# Nanobody changes against a GSKIP domain-containing protein

The target was a GSKIP domain-containing protein from Papilionoidea.

Target sequence: MSEQVLDQNTWPKEAEAAINDIKKHVKTACISTALKNTNQCVYLNLTTLEDLNYCIEMSAAGFRVVGRKYDDTNLATIENMNYETPYALLNSISQKYRESFGGELMNKLLDLAKKTDG

Starting nanobody, numbered sequentially along the chain: QVQLQESGGGLVQAGGSLRLSCAASGSDSRINVMGWYRQAPGKQRELVAAITEFGKAYYANSVKGRFTISRDNAANTVYLQMNSLKPEDTAVYYCNVLEGEDFPDIEMYWGQGTQVTVSS

Predicted complex (target, then binder):
């Protein structure tokens, strides 16, 4: 089965889904309004729990850091690391994301233990 | 696949101490959470203590202040220091790990268990 082809109209929907998956583990995540999406990509602005800012390109190649400021793509010509998921990207750039994910996993384990006991 | 080797169980007098160890091998990913459960005869398995990769620990109320969990990330080994042991701590203690990088890929593994018996 062929993969769904994303375009200028569908990339924002995929970006919102990715944002929803990670938003509890970052301070801010939103679609860029200054960098217009295309048939090939959409841009996200991200603030990690460390208060570090990033601009992320989301495309068929995955997730790529293109800037260290909102709406900035100055790294696009030299950065070539694409992550398959927003989780993989955050695992790479944010220690506090890794801690927050582990804590959430612990809480789910504790909730399961309470239900088994109750 | 992750294999877990528990050690350190045994028979001890009330008020005594034991230290349990569990070494994990064969991991392909991060071991996010390591922990200890226990099961007394006729009872459900219960969480005793757990610890994250970064050292945040949780304890059951019944053991808080008496038990200490710790881990050595380089050795993929979790420890449970059990002090001021009571007869009601008597159980089979199971090592447990959660391994993986992303939430959908988290795998749970269990040890075979080690008996702790506290006599009065």
């Amino acid at each position: 089965m062929s993969e769904q082809v994303l375009d200028q109209n569908t990339w924002p929907k995929e970006a919102e889904a990715a944002i929803n998956d990670i938003k509890k583990h970052v301070k801010t995540a939103c679609i860029s309004t200054a960098l217009k999406n295309t048939n090939q990509c959409v841009y996200l602005n991200l603030t990690t729990l460390e208060d570090l800012n990033y601009c992320i390109e989301m495309s068929a190649a995955g997730f790529r850091v293109v800037g260290r400021k909102y709406d900035d793509t100055n790294l696009a010509t030299i950065e070539n690391m694409n992550y398959e998921t927003p989780y993989a990207l955050l695992n790479s750039i944010s220690q506090k994301y890794r801690e927050s994910f582990g804590g959430e996993l612990m809480n789910k384990l504790l909730d399961l233990a309470k239900k088994t006991d109750g | 696949q992750v294999q877990l080797q528990e050690s350190g169980g045994g028979l001890v007098q009330a008020g005594g101490s034991l230290r349990l160890s569990c070494a994990a091998s064969g991991s392909d990913s991060r071991i996010n959470v390591m922990g200890w459960y226990r099961q007394a005869p006729g009872k459900q398995r219960e969480l005793v203590a757990a610890i994250t990769e970064f050292g945040k620990a949780y304890y059951a109320n019944s053991v808080k202040g008496r038990f200490t969990i710790s881990r050595d990330n380089a050795a993929n080994t979790v420890y449970l220091q059990m002090n001021s042991l009571k007869p009601e701590d008597t159980a089979v203690y199971y090592c447990n790990v959660l391994e993986g990088e992303d939430f959908p890929d988290i795998e749970m593994y269990w040890g075979q268990g080690t008996q702790v018996t506290v006599s009065s």

All structures and binding effects are computed, not measured, and may be mistaken.

## 1. V33Y and F103Y

The prediction for V33Y with F103Y was binding far below that of the starting nanobody, which remained the reference. The binder's Val33 in CDR1 had lain against the target's Leu105 and Met106, and its Phe103 in CDR3 against Phe101, Leu105 and Lys108. The mutant could not be placed reliably. Extra bulk or hydroxyl groups may have suited this largely nonpolar surface poorly.

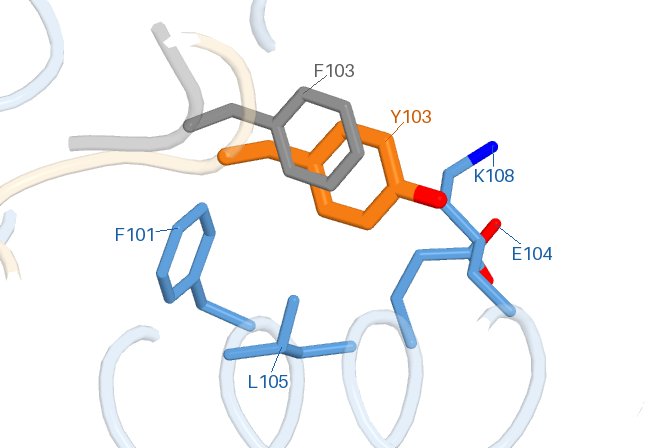
F103Y overlaid on the reference pose, with the old side chain gray, the new one orange, and target Phe101, Glu104, Leu105 and Lys108 blue. In every panel, a dashed line is a polar contact in that particular model; the discussion ignores those that don't recur across predictions.

## 2. F54K

In short, F54K was expected to weaken binding greatly, and it was dropped. The binder's Phe54 in CDR2 had rested on the target's Arg98 and Glu99, whereas the lysine mutant had no dependable pose. Losing a nonpolar surface and putting a positive charge near Arg98 could both have contributed.

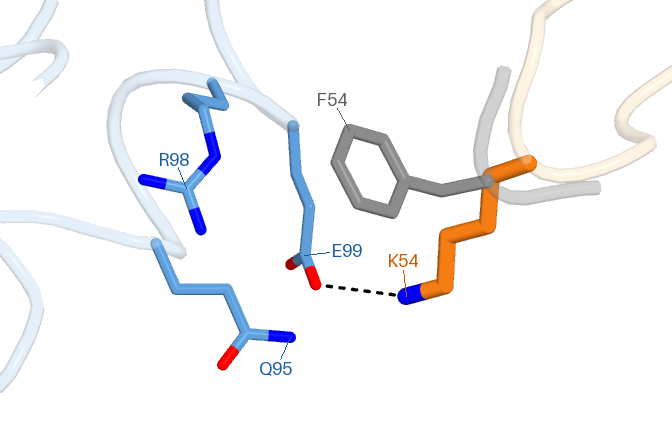
F54K beside target Gln95, Arg98 and Glu99.

## 3. R30A

It seemed from the prediction that R30A left affinity where it was, so the reference stood. The binder's Arg30 in CDR1 had hydrogen-bonded to the target's Asn91 and leaned on Arg98 despite their like charges. Alanine made no lasting contact, while the binder's Glu101 picked up the target's Ala88 and Tyr97. Arginine's bond and its repulsion may have roughly cancelled.

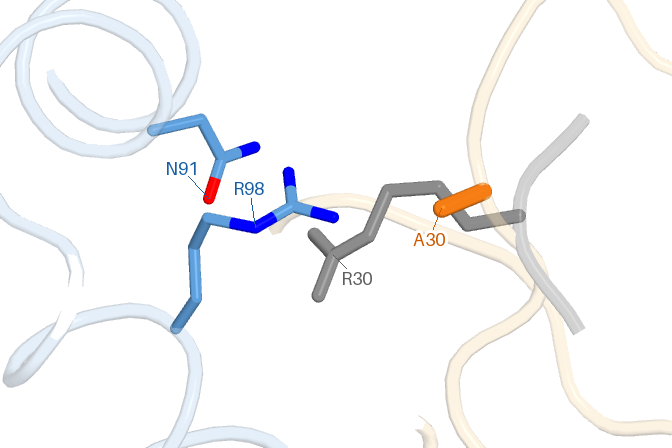
R30A near target Asn91 and Arg98.

## 4. I31N and F103M

Under I31N and F103M, computed affinity moved upward, and this mutant became the reference. In CDR1, Ile31 had made no persistent contact, but asparagine hydrogen-bonded to the target's Asn91 and touched Phe101. Methionine at binder position 103 kept the target's Phe101 and Leu105 and exchanged Lys108 for Glu104. A well-placed amide and a flexible nonpolar chain were both plausible contributors, but neither was tested alone.

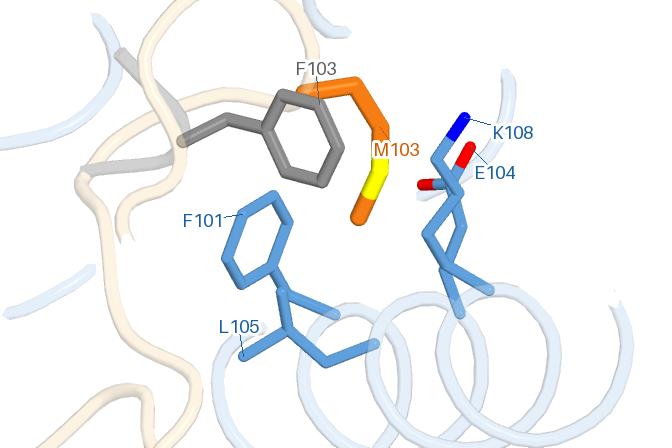
F103M among target Phe101, Glu104, Leu105 and Lys108.

## 5. T52H and Y58N

For T52H with Y58N, both in CDR2, predicted binding was down, and neither change was kept. Thr52 had sat against the target's Met106, while histidine only grazed it and Gly102. Asn58 still reached the target's Met106 and Leu110, as tyrosine had. Poorer cover of Met106 may have outweighed a new salt bridge from the binder's Glu53 to the target's Arg98.

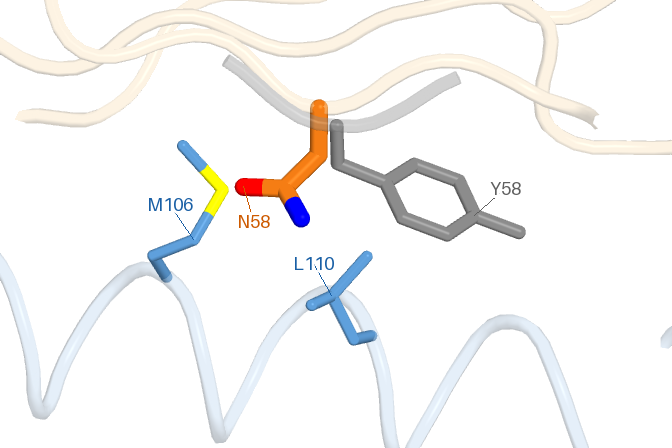
Y58N against target Met106 and Leu110.

## 6. R30V and Y58E

The forecast for R30V with Y58E was essentially no change, and the reference was retained. Valine removed the positive charge near the target's Arg98 and settled against Asn91. Glu58 maintained tyrosine's contacts with the target's Met106 and Leu110, presumably through its methylene groups. An aromatic ring therefore seemed dispensable there, although the changes could have offset each other.

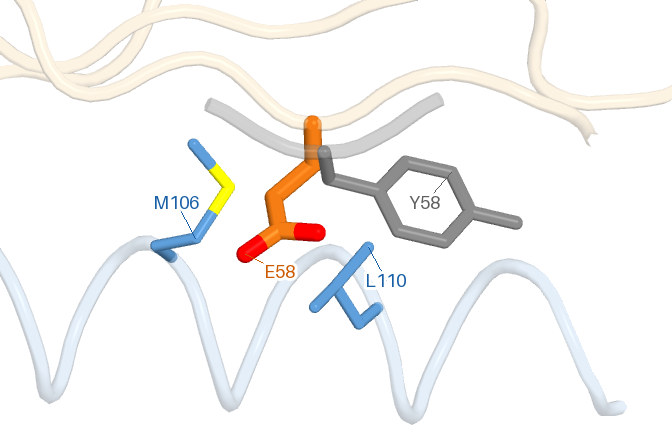
Y58E against target Met106 and Leu110.

## 7. I51F and F54Y

Together, I51F and F54Y appeared to leave modelled affinity far lower, and both were discarded. In CDR2, Ile51 had only brushed the target's Met106, while Phe54 had covered Gln95, Arg98 and Glu99. No convincing complex emerged. The larger residue at 51 may have distorted the loop, or the added hydroxyl at 54 may have fitted badly.

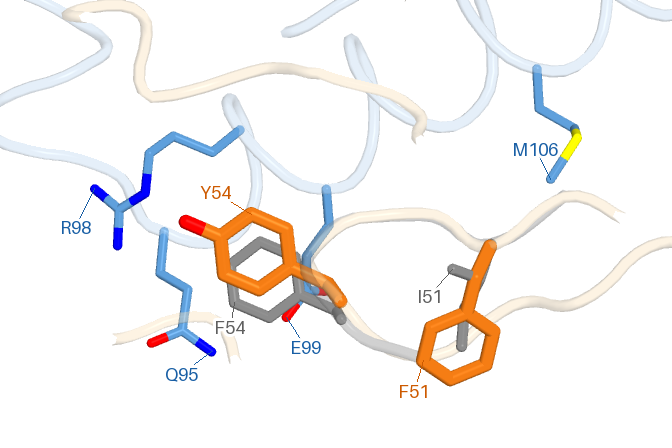
F54Y and I51F overlaid on the reference pose, with target Gln95, Arg98, Glu99 and Met106.

## 8. D102R

With D102R, predicted affinity rose, giving a new reference. The binder's Asp102 in CDR3 had lain against the target's Tyr87 and hydrogen-bonded to it. Arginine preserved both interactions and added a salt bridge to the target's Asp21. Because this change came alone, the gain belonged to it, most likely through a longer side chain bringing a complementary charge to Asp21.

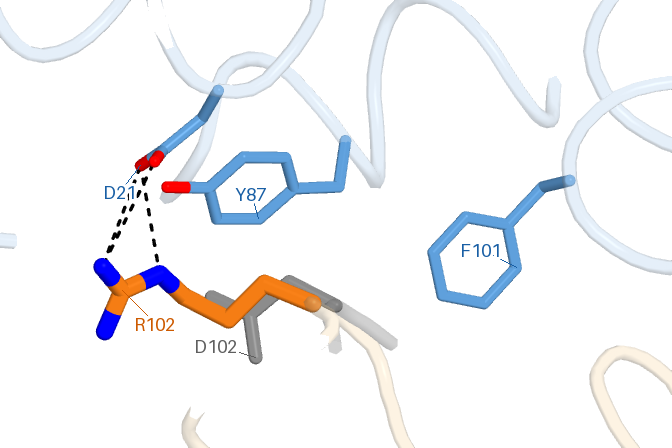
D102R with target Asp21, Tyr87 and Phe101.

## 9. F54E and E101F

The call for F54E with E101F was a steep fall in predicted binding, and the reference held. The binder's Phe54 had contacted the target's Gln95, Arg98 and Glu99, and its Glu101 in CDR3 had rested on Tyr87. The mutant's position was too uncertain to read new contacts from it. A carboxylate near the target's Glu99 or a bulky ring in CDR3 could have been responsible.

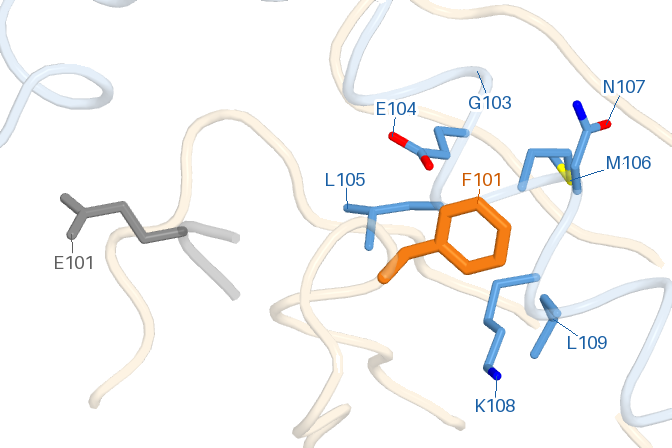
E101F overlaid on the reference pose, with the target stretch from Gly103 to Leu109.

## 10. N96L

In brief, N96L likely made no difference to predicted binding and was not adopted. Asn96, at the base of CDR3, had scarcely reached the target's Leu109, whereas leucine packed against it. The pairing was chemically sensible, and the contacts did not explain why it brought no gain.

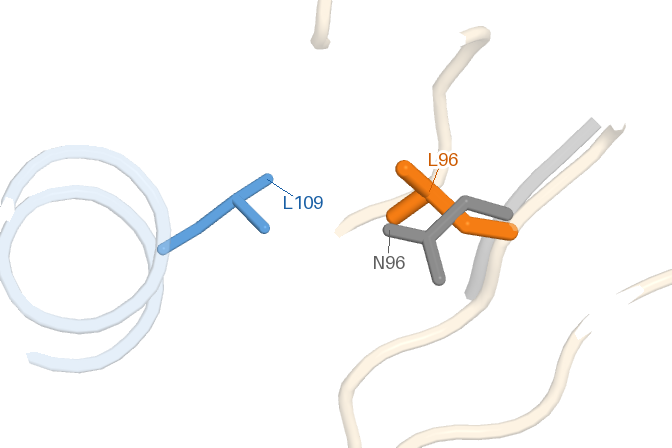
N96L next to target Leu109.

## 11. F54M and I106D

It appeared that F54M with I106D left computed affinity about level, so the reference stayed. Methionine kept phenylalanine's contacts with the target's Gln95, Arg98 and Glu99, suggesting that a nonpolar chain could replace the ring. In CDR3, Ile106 had touched the target's Leu105 and Lys108. Aspartate gave up Leu105 but formed a salt bridge with Lys108, perhaps an even exchange.

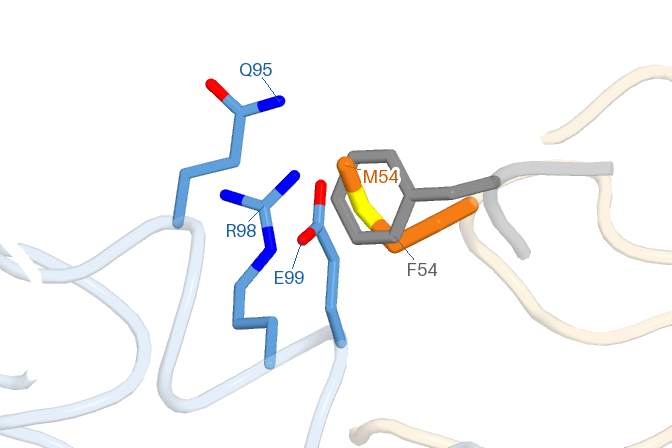
F54M beside target Gln95, Arg98 and Glu99.

## 12. Y58G and L98E

Under Y58G and L98E, modelled affinity moved downward, and the mutant was set aside. Glycine retained little of Tyr58's contact with the target's Met106 and Leu110. The binder's Leu98 in CDR3 had spanned the target's Leu105, Lys108 and Leu109, but glutamate kept only Leu109. Both changes removed nonpolar cover from the helix, and either could have caused the decline.

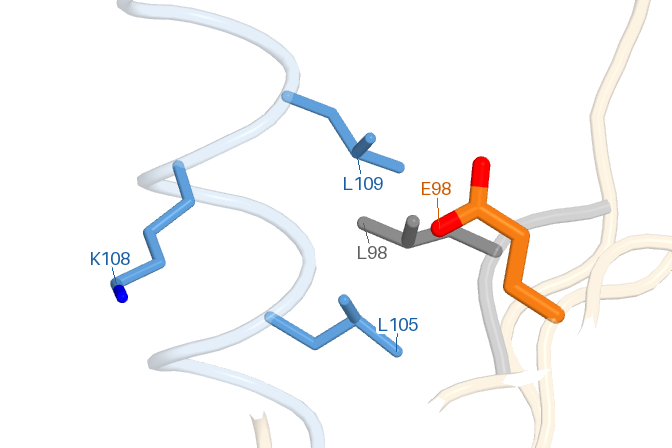
L98E facing target Leu105, Lys108 and Leu109.

## 13. D28L and F54V

For D28L with F54V, predicted binding was up, and the pair entered the reference. Neither aspartate nor leucine at CDR1 position 28 engaged the target steadily. Valine held the target's Arg98 and Glu99 but released Gln95. Meanwhile, the binder's Arg30 and Asn31 gained hydrogen bonds to the backbone of the target's Asn91 and Arg98, respectively. Either change may have let CDR1 sit closer.

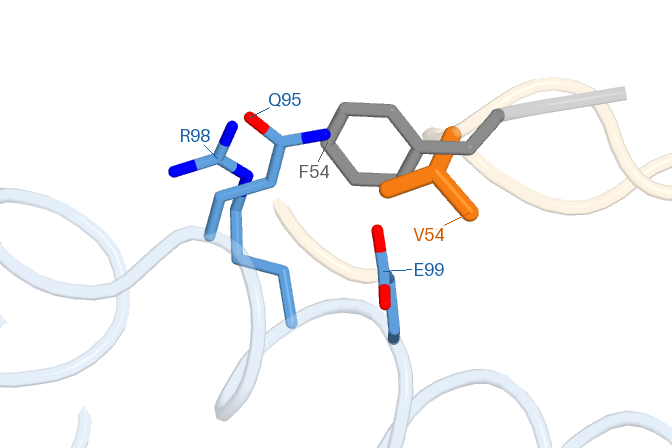
F54V beside target Gln95, Arg98 and Glu99.

## 14. R30D and G100M

The outlook for R30D with G100M was weaker predicted binding, and neither was carried forward. Aspartate lost Arg30's bond to the target's Asn91 backbone and its contact with Arg98, forming no salt bridge in return. In CDR3, Gly100 had hardly met the target's Phe101, while methionine reached Phe101, Leu105 and Lys108. However, the binder's Glu101 lost a hydrogen bond to the target's Thr85, so replacing glycine may have disturbed the loop.

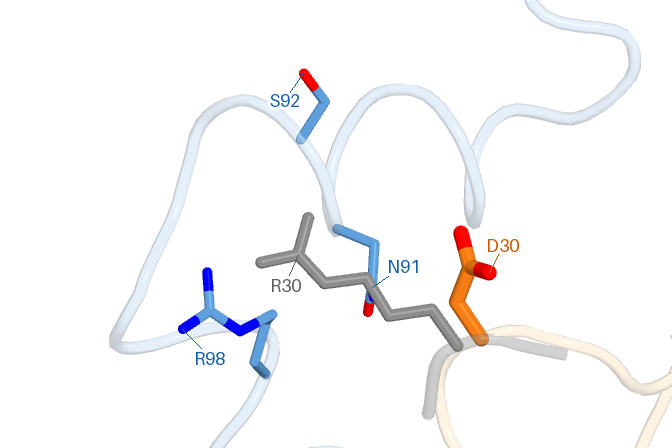
R30D near target Asn91, Ser92 and Arg98.

## 15. K56S and I106L

K56S and I106L seemed to leave predicted affinity unchanged, and the reference remained. In CDR2, serine skimmed the target's Met106 just as lysine had. Leucine at binder position 106 touched the target's Leu105 instead of Lys108, while the binder's Leu98 lost Leu105. The packing was apparently redistributed without being improved.

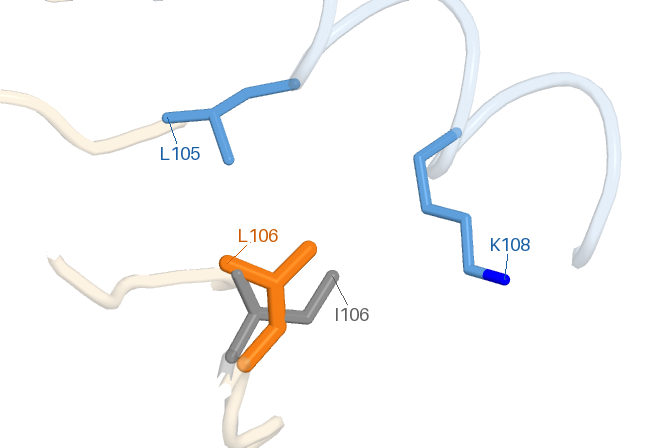
I106L near target Leu105 and Lys108.

## 16. V54L and R102L

With V54L and R102L, computed affinity fell, and the mutant was not kept. Leu54 contacted the target's Arg98 and Glu99 as valine had, but the binder's Asn31 lost its hold on Arg98. Leu102 still lay against the target's Asp21 and Tyr87 but could not form arginine's salt bridge. That loss fitted the result for D102R, although the change at 54 may have shared the cost.

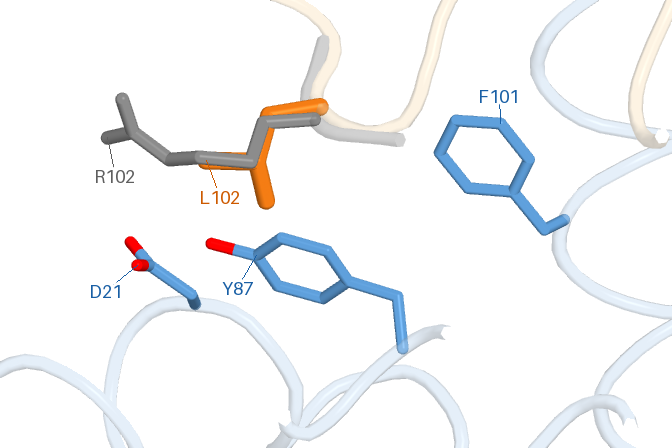
R102L with target Asp21, Tyr87 and Phe101.

## What the predictions favored

The best design was mutant 13, carrying D28L, I31N, F54V, D102R and F103M. It had a confidently modelled interface and was predicted to bind far better than the starting nanobody.

Final sequence: QVQLQESGGGLVQAGGSLRLSCAASGSLSRNNVMGWYRQAPGKQRELVAAITEVGKAYYANSVKGRFTISRDNAANTVYLQMNSLKPEDTAVYYCNVLEGERMPDIEMYWGQGTQVTVSS

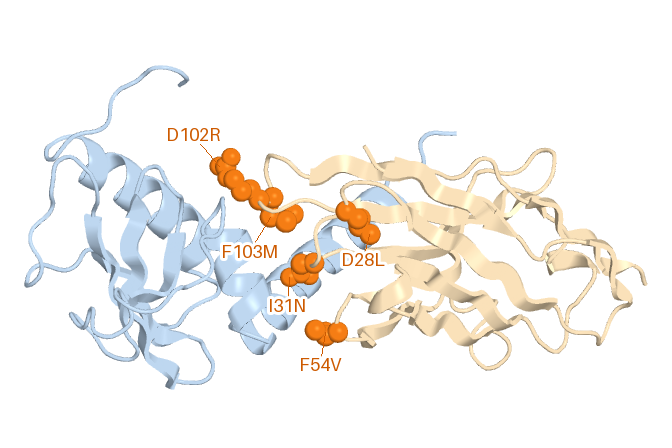
The final complex, with the target pale blue, the binder pale orange and the side chains changed from the start as orange spheres.

The predictions favored nonpolar cover for the target helix bearing Phe101, Leu105, Met106, Leu109 and Leu110. The binder supplied it through Val33, Ala50, Thr52, Tyr58, Leu98 and Met103, helped by framework Tyr37 and Leu47. Mutants that put tyrosine at 33 and 103, or thinned the packing at 52, 58 and 98, fared worse, though these changes came in pairs.

Around that core, the predictions favored specific polar partners. The clearest was arginine at binder position 102, facing the target's Asp21 and Tyr87. The binder's Asn31 bonded to the target's Asn91 and the Arg98 backbone, its Glu53 paired with Arg98, and its Glu101 bonded to Thr85.

Binder position 54 appeared to need a nonpolar side chain, with valine in the best design. Every mutant with lysine, glutamate or tyrosine there lost its reliable pose, although only lysine was tested alone. Positions 30, 56, 96 and 106 tolerated some substitution, but aspartate at 30 combined with methionine at 100 was disfavored, and extra contacts alone did not ensure stronger predicted binding.